User: The target is the ATP synthase F1 delta/epsilon subunit N-terminal domain-containing protein from the Parcubacteria group, and the binder is a nanobody.

Target sequence: MASNSSTFHLTIASVGETRFDGAAVSATLPGAAGELTILAQHEPIVTTLKAGTITVREADGPAKQFKIDSGILECSESRAIVLL

Starting design: QVQLVESGGGLVQAGGSLRLSCAASGFESSNGHMGWYRQAPGKEREFVAAIGRGGVLYYYADSVKGRFTISRDNAKNTVYLQMNSLKPEDTAVYYCAVLDNWRLLRLPVPDYWGQGTQVTVSS

Here is the predicted structure of the unmutated complex.
Amino acid sequence: MASNSSTFHLTIASVGETRFDGAAVSATLPGAAGELTILAQHEPIVTTLKAGTITVREADGPAKQFKIDSGILECSESRAIVLL
Amino acid sequence: QVQLVESGGGLVQAGGSLRLSCAASGFESSNGHMGWYRQAPGKEREFVAAIGRGGVLYYYADSVKGRFTISRDNAKNTVYLQMNSLKPEDTAVYYCAVLDNWRLLRLPVPDYWGQGTQVTVSS
């Protein structure tokens, strides 16, 4: 069953490796000032990430988790990019 | 022009809950984010939580994640802070704030502040 929730495109990548690239309902990230959650149509932001776990929620299936040491999140209304 | 009025503070036992409200007037729908800060006696004011105007971006300080939930009702121009599992170290004056410069998250200077509401958590 498709959710009525909007999705956004999320890419999580490091140099030479894509860890996630797909539609997400939400993402929860370890921002430098605290835990940050983004959903579709979020305001543009650029922020740094600290060590922790990114949790990605898709329309179906269990949440996916990605352990990171650091990174940068760059968001627009329909896309989010995490560079590790 | 912008006025922020906090309510819902009080005295509560450790482990208890409170819900703070912040009613805004004169606030226009913009890229402004709303949030909560707190200041305990003798300490610097610290960030607690923030939420974007559409409710689709939210942020929690590590000290409160899992216990506090921020939300907003744009029809009432009101932001809420649900505080659960309260600890004595949560005792502080809680301030509602408008945050226009959060794009490069710099916590100490919101654009507008409320007068604050006291939260006291007894052990």

How does the starting design sit?

Reply: The prediction finds no dependable placement for it. Every structure and binding effect here is a computed estimate, presumably reasonable, and none is measured. Numbering runs sequentially along each chain, without an antibody scheme.

User: What do Y to K at position 58 and W to T at position 102 do to the binder?

Reply: Computed binding goes down. Aromatic side chains in CDR2 and CDR3 become polar, but neither design docks reliably, so contacts cannot explain it. The starting design remains the parent sequence, the best so far.

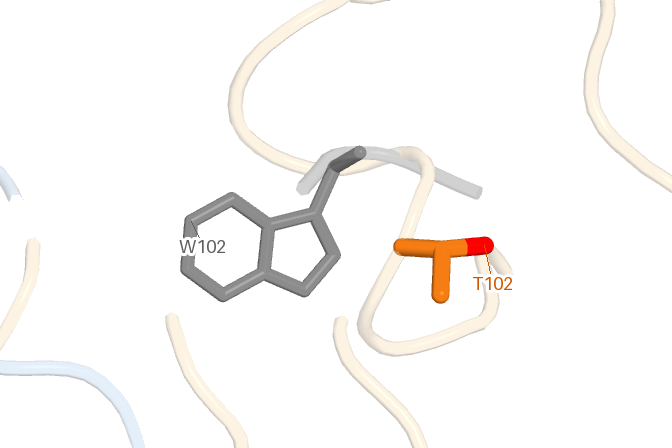
W to T at position 102, with the old binder overlaid on the new pose, old side chain gray, new orange, and no target residue (blue in close-ups) near enough to draw. Dashes in these pictures mark polar contacts in a single prediction; some don't hold up in repeat predictions, and the text doesn't count them.

User: And G to S at position 52, R to K at position 53 and G to S at position 54?

Reply: Predicted affinity is higher, and a defined pose appears. Both new CDR2 serines hydrogen bond to target loop residue E43, S54 through its backbone too, while K53 only grazes it. Small hydroxyl donors plausibly suit that carboxylate, though no substitution is tested alone. All three enter the parent sequence.

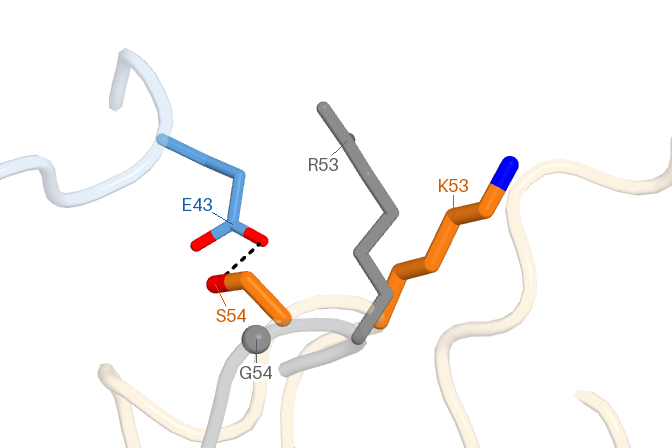
R to K at position 53 and G to S at position 54, beside target E43.

User: What about S to E at position 54 with Y to F at position 58?

Reply: Computed binding is about the same, so the parent sequence stays. Binder positions 52 and 54 lose their hydrogen bonds to target E43, but K53 gains a salt bridge to it, perhaps compensating. F58 keeps the tyrosine's backbone bond with target T37 and its packing on L39, though no longer packing on T37.

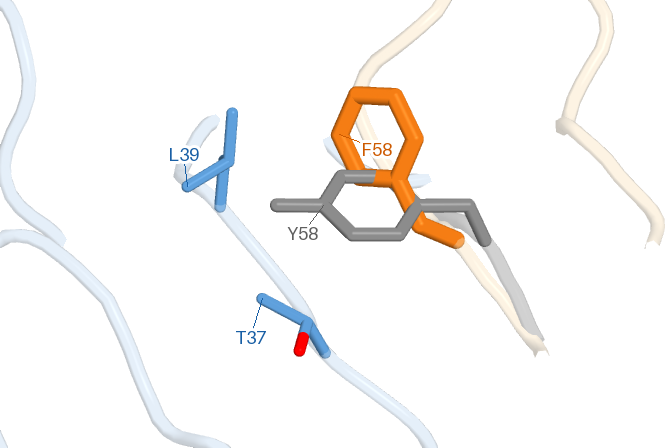
Y to F at position 58, with target T37 and L39.

User: Suppose we take W to S at position 102 and L to W at position 107.

Reply: That is a much poorer predicted binder, with no reliable pose. In the parent sequence, W102 rests against target I45 and L107 against A33. Serine may offer too little nonpolar surface, or tryptophan too much bulk. Neither is kept.

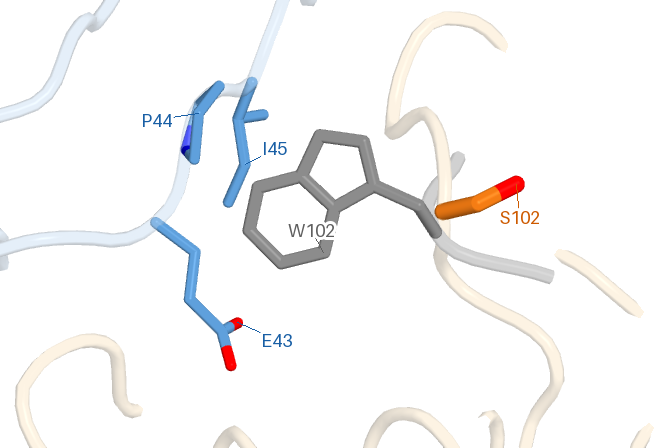
W to S at position 102, near target E43, P44 and I45.

User: How do S to A at position 54 and Y to V at position 58 fare?

Reply: Computed binding goes down sharply and the docking becomes uncertain, so both are dropped. Alanine lacks the hydroxyl that bonds to target E43, and valine has less reach than the tyrosine lying over target T37 and L39. Either could contribute.

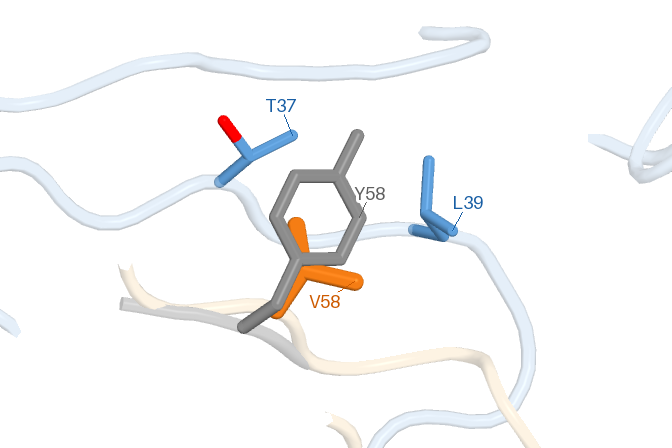
Y to V at position 58, alongside target T37 and L39.

User: What happens with L to I at position 57 and Y to A at position 58?

Reply: Predicted affinity is far lower, with no settled pose, and the parent sequence stands. Its L57 nestles against target L36, I38 and I45. Isoleucine preserves that hydrophobic character, so losing the ring at binder position 58 seems the likelier cause.

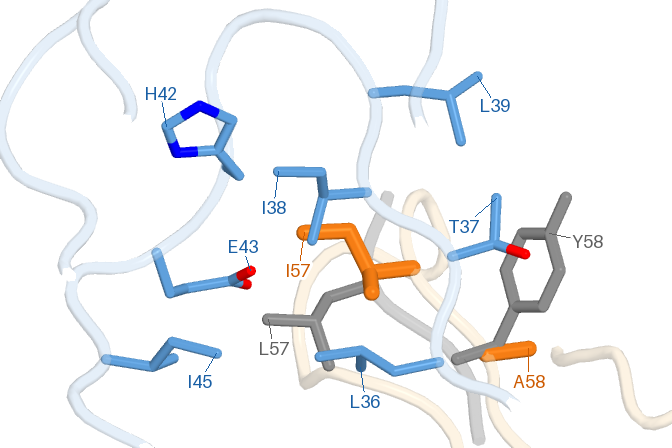
L to I at position 57 and Y to A at position 58, overlaid on the earlier pose by target L36 through L39 and I45.

User: And Y to E at position 58 with W to F at position 102?

Reply: This pair is predicted to diminish binding greatly and is discarded. Glutamate would put a charge beside nonpolar target L39, and phenylalanine offers target I45 a smaller ring. Without a trustworthy pose, these remain guesses.

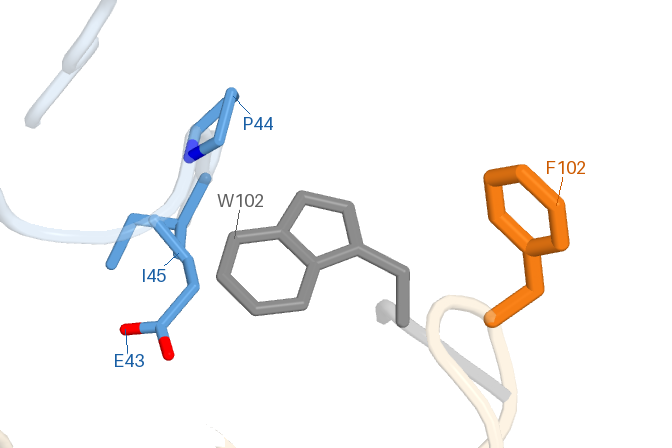
W to F at position 102, overlaid on the earlier pose near target E43, P44 and I45.

User: What of L to H at position 57 and Y to T at position 58?

Reply: Computed binding again goes far down, and the placement is unresolved. Polar histidine may suit the hydrophobic patch of target L36, I38 and I45 poorly, while threonine shortens the side chain facing target L39. The parent sequence is unchanged.

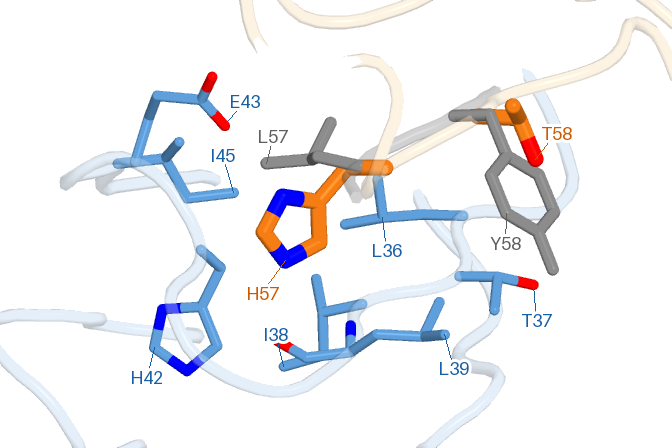
L to H at position 57 and Y to T at position 58, overlaid on the earlier pose by target L36 through L39 and I45.

User: How about V to G at position 56 and Y to L at position 58?

Reply: This is a better predicted binder and becomes the parent sequence. Both positions keep their backbone bonds, G56 with target L39 and L58 with target T37, while giving up their side-chain packing, so the ring at 58 is dispensable here. Binder L57 trades target L36 for H42, S54 bonds to the backbone of target Q41, and the K53 backbone bonds to target E43. CDR2 may simply settle more comfortably along the target's strand.

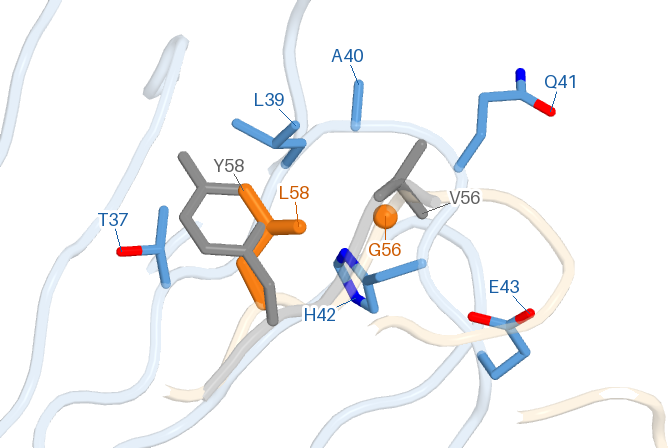
V to G at position 56 and Y to L at position 58, along target T37 and L39 through E43.

User: What follows from L to I at position 57 with L to F at position 104?

Reply: Predicted affinity is much higher, and both join the parent sequence. I57 touches the same target residues as leucine: I38, H42, E43 and I45. In CDR3, L104 has no steady contact, whereas F104 lies against target I45 and T47 and makes backbone bonds to V46 and T47. Binder L105 adds backbone bonds to target T47 and T48. The ring plausibly draws CDR3 onto this second strand, although its effect is not isolated.

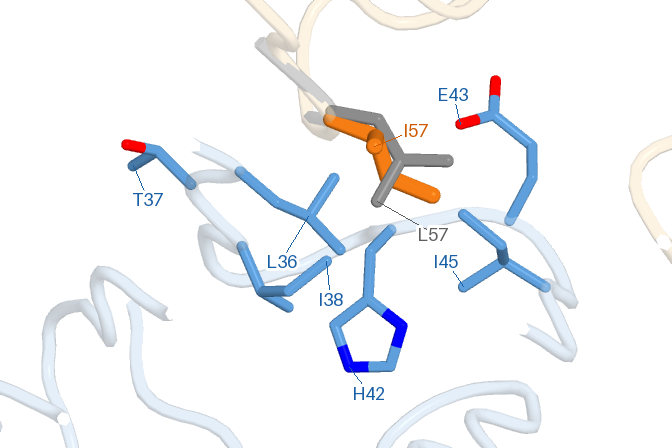
L to I at position 57, amid target L36, I38, H42, E43 and I45.

User: Consider H to R at position 33, K to H at position 53 and I to H at position 57.

Reply: The result is a far poorer predicted binder that no longer docks convincingly, and none is retained. In the parent sequence all three positions touch target E43, and I57 also covers I38 and I45. Histidine at 57 again accompanies a large drop, suggesting a need for hydrophobicity there.

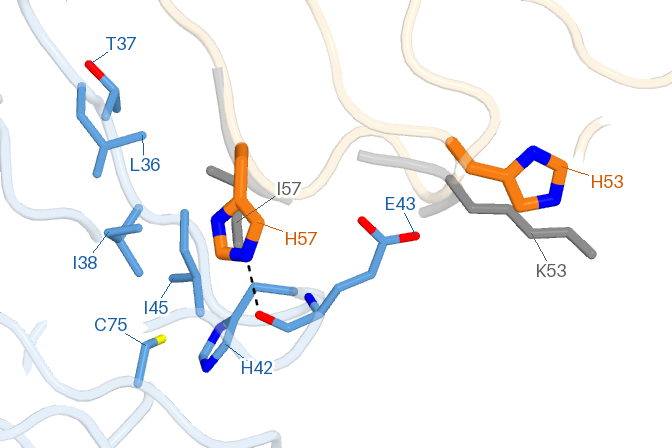
I to H at position 57 and K to H at position 53, near target I38, H42, E43 and I45.

User: And S to K at position 54 with I to Q at position 57?

Reply: Computed binding goes down steeply, so the parent sequence holds. K54 merely leans on target E43, losing serine's bonds to it and to Q41, and binder S52 and K53 lose their E43 bonds too. Q57 gains target L36 and a bond to the E43 backbone but leaves I45, while framework F47 leaves target A33. An opposite charge near E43 apparently guarantees nothing.

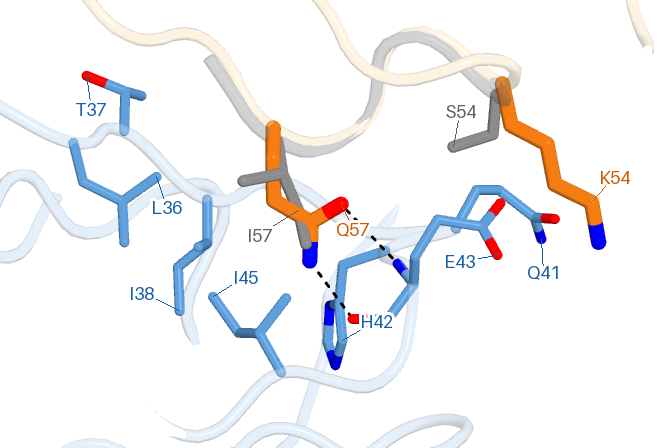
I to Q at position 57 and S to K at position 54, with target I38, Q41, E43 and I45.

User: What do S to Y at position 54 and L to M at position 58 do?

Reply: They are predicted to diminish binding substantially and are not kept. Y54 retains the backbone bond to target E43 but loses serine's other hydrogen bonds. M58 adds packing on target T37 and L39, yet binder L105 loses its bonds to target T47 and T48, and binder F47 leaves A33. Added local bulk may shift the wider interface.

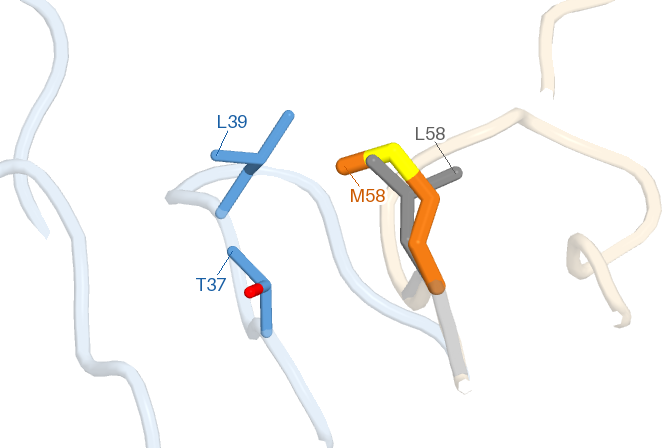
L to M at position 58, with target T37 and L39.

User: What about H to Y at position 33 and Y to H at position 59?

Reply: Predicted affinity is far lower, leaving the parent sequence in place. Y59 spreads across target G31 and A33 through L36, hydrogen bonding to the backbones of A32 and A33. The shorter histidine reaches only L36. In CDR1, Y33 also loses histidine's contact with target E43, so the blame may be shared.

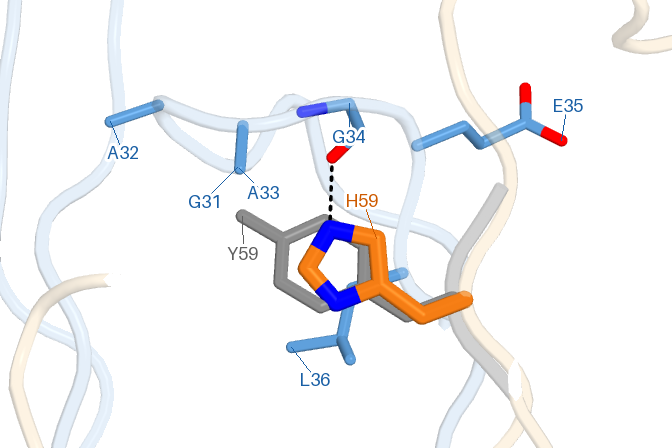
Y to H at position 59, beside target G31 through L36.

User: How do G to T at position 56 and L to I at position 107 fare?

Reply: They are predicted to boost binding and enter the parent sequence. T56 keeps the backbone bond with target L39, packs against L39 and H42, and hydrogen bonds to E43. Threonine's methyl and hydroxyl seem to suit this mixed surface. I107 touches target A33 as leucine does. Framework D62 gains a backbone bond with target A33, while binder S54 loses its bond to Q41.

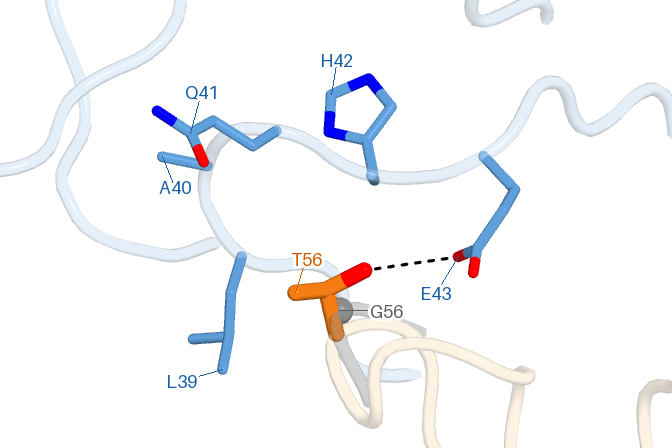
G to T at position 56, with target L39 through E43.

User: And T to G at position 56 with W to I at position 102?

Reply: Computed binding goes down a long way, and both are rejected. G56 keeps only the backbone bond with target L39. I102 hardly reaches target I45 and loses tryptophan's backbone bond with V46. Binder R103 and F104 also lose their V46 contacts, and D62 its bond with target A33.

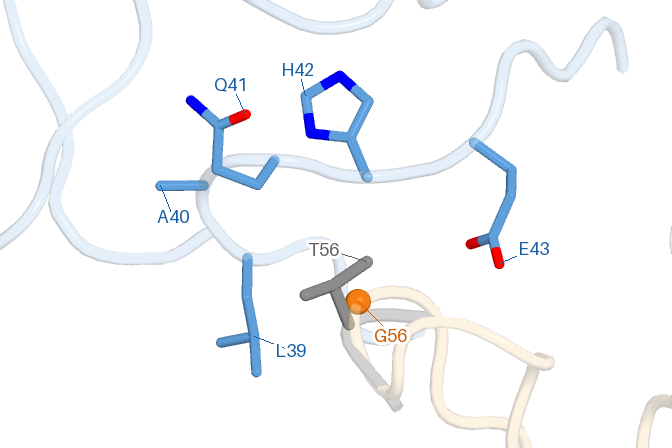
T to G at position 56, beside target L39 through E43.

User: What if S to G at position 54 accompanies W to I at position 102?

Reply: That too is a much poorer predicted binder, so the parent sequence stays. G54 loses both bonds to target E43, though binder T56 gains one to Q41. I102 again only brushes target I45, and binder F104 loses its bonds to target V46 and T47. The repeated pattern suggests that tryptophan helps seat CDR3.

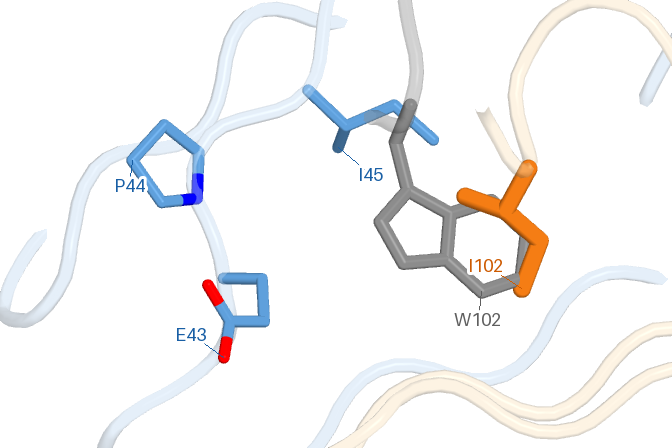
W to I at position 102, near target E43, P44 and I45.

User: What about S to D at position 52, T to D at position 56 and I to F at position 107?

Reply: Predicted affinity is drastically lower, with no credible pose, and none carries forward. Two hydroxyls that bond to target E43 become carboxylates, which probably repel it. Phenylalanine may also crowd target A33.

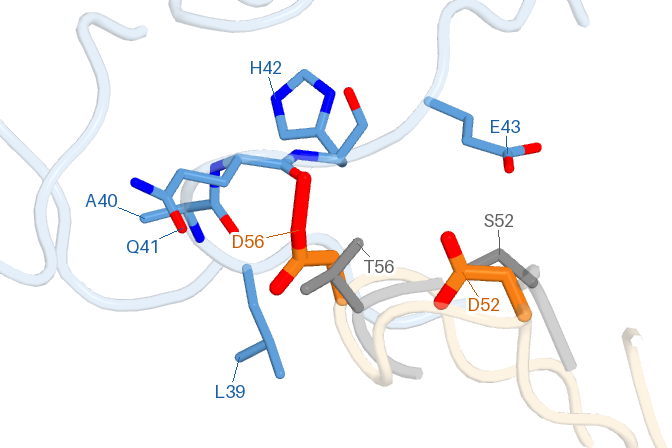
T to D at position 56 and S to D at position 52, near target L39, H42 and E43.

User: And R to L at position 103 with L to Q at position 105?

Reply: Computed binding is essentially unchanged, so the parent sequence stays. Where R103 leans on target V46, L103 packs on E43 and I45 and bonds to the V46 backbone, taking over from binder W102. Q105 keeps the bond to target T47 but loses T48. Binder F104 gains packing on target P44 and I45, and K65 a salt bridge with E35, while D62 loses A33. Gains and losses appear to cancel.

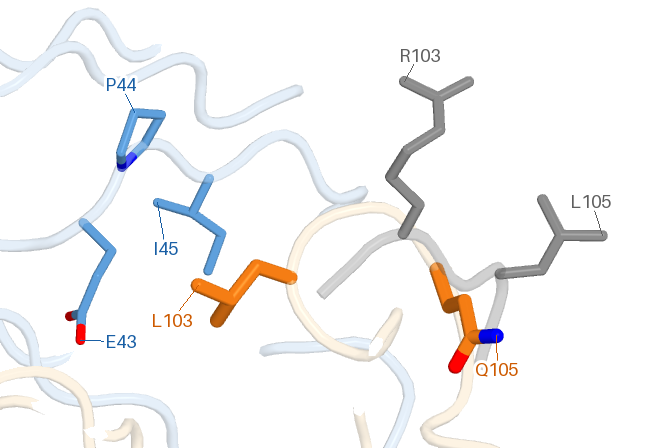
L to Q at position 105 and R to L at position 103, with the old binder overlaid on the new pose near target E43, P44 and I45.

User: Which design comes out best?

Reply: The one carrying S52, K53, S54, T56, I57, L58, F104 and I107. It is a far better predicted binder than the start, with a confidently modelled interface.

Final design: QVQLVESGGGLVQAGGSLRLSCAASGFESSNGHMGWYRQAPGKEREFVAAISKSGTILYYADSVKGRFTISRDNAKNTVYLQMNSLKPEDTAVYYCAVLDNWRFLRIPVPDYWGQGTQVTVSS

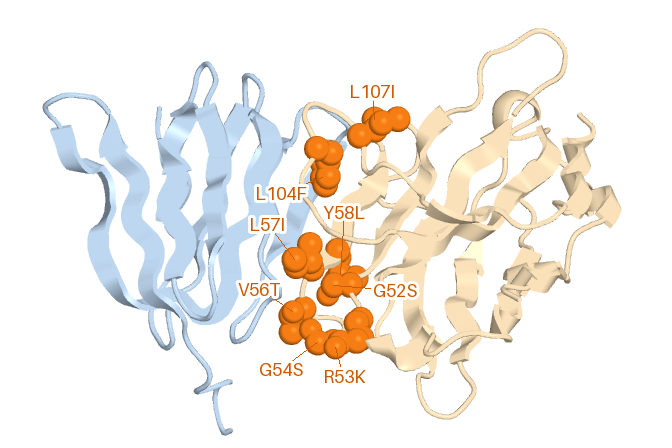
The whole final complex, target pale blue and binder pale orange, with side chains that differ from the start as orange spheres.

User: What does this target want from a binder?

Reply: The predictions favor backbone pairing along two target stretches: binder positions 56, 58 and 60 with L39, T37 and E35, and CDR3 positions 102, 104 and 105 with V46 through T48.

Around target E43, they favor small hydroxyl side chains at binder positions 52, 54 and 56. Binder position 57 suits an aliphatic residue against target I38 and I45, and 58 suits leucine, with tyrosine or phenylalanine workable. Binder Y59 covers the target's A32 and A33 loop, helped by F47 and I107 at A33, while framework D62 pairs with target K50. In CDR3, aromatic W102 and F104 are favored over target I45 and T47.

Since the substitutions come in groups, the cautions are inferences. The predictions disfavor aspartates at binder positions 52 and 56, lysine or tyrosine at 54, polar residues at 57, short or charged ones at 58, replacing H33 or Y59, smaller side chains at 102, and aromatic bulk at 107.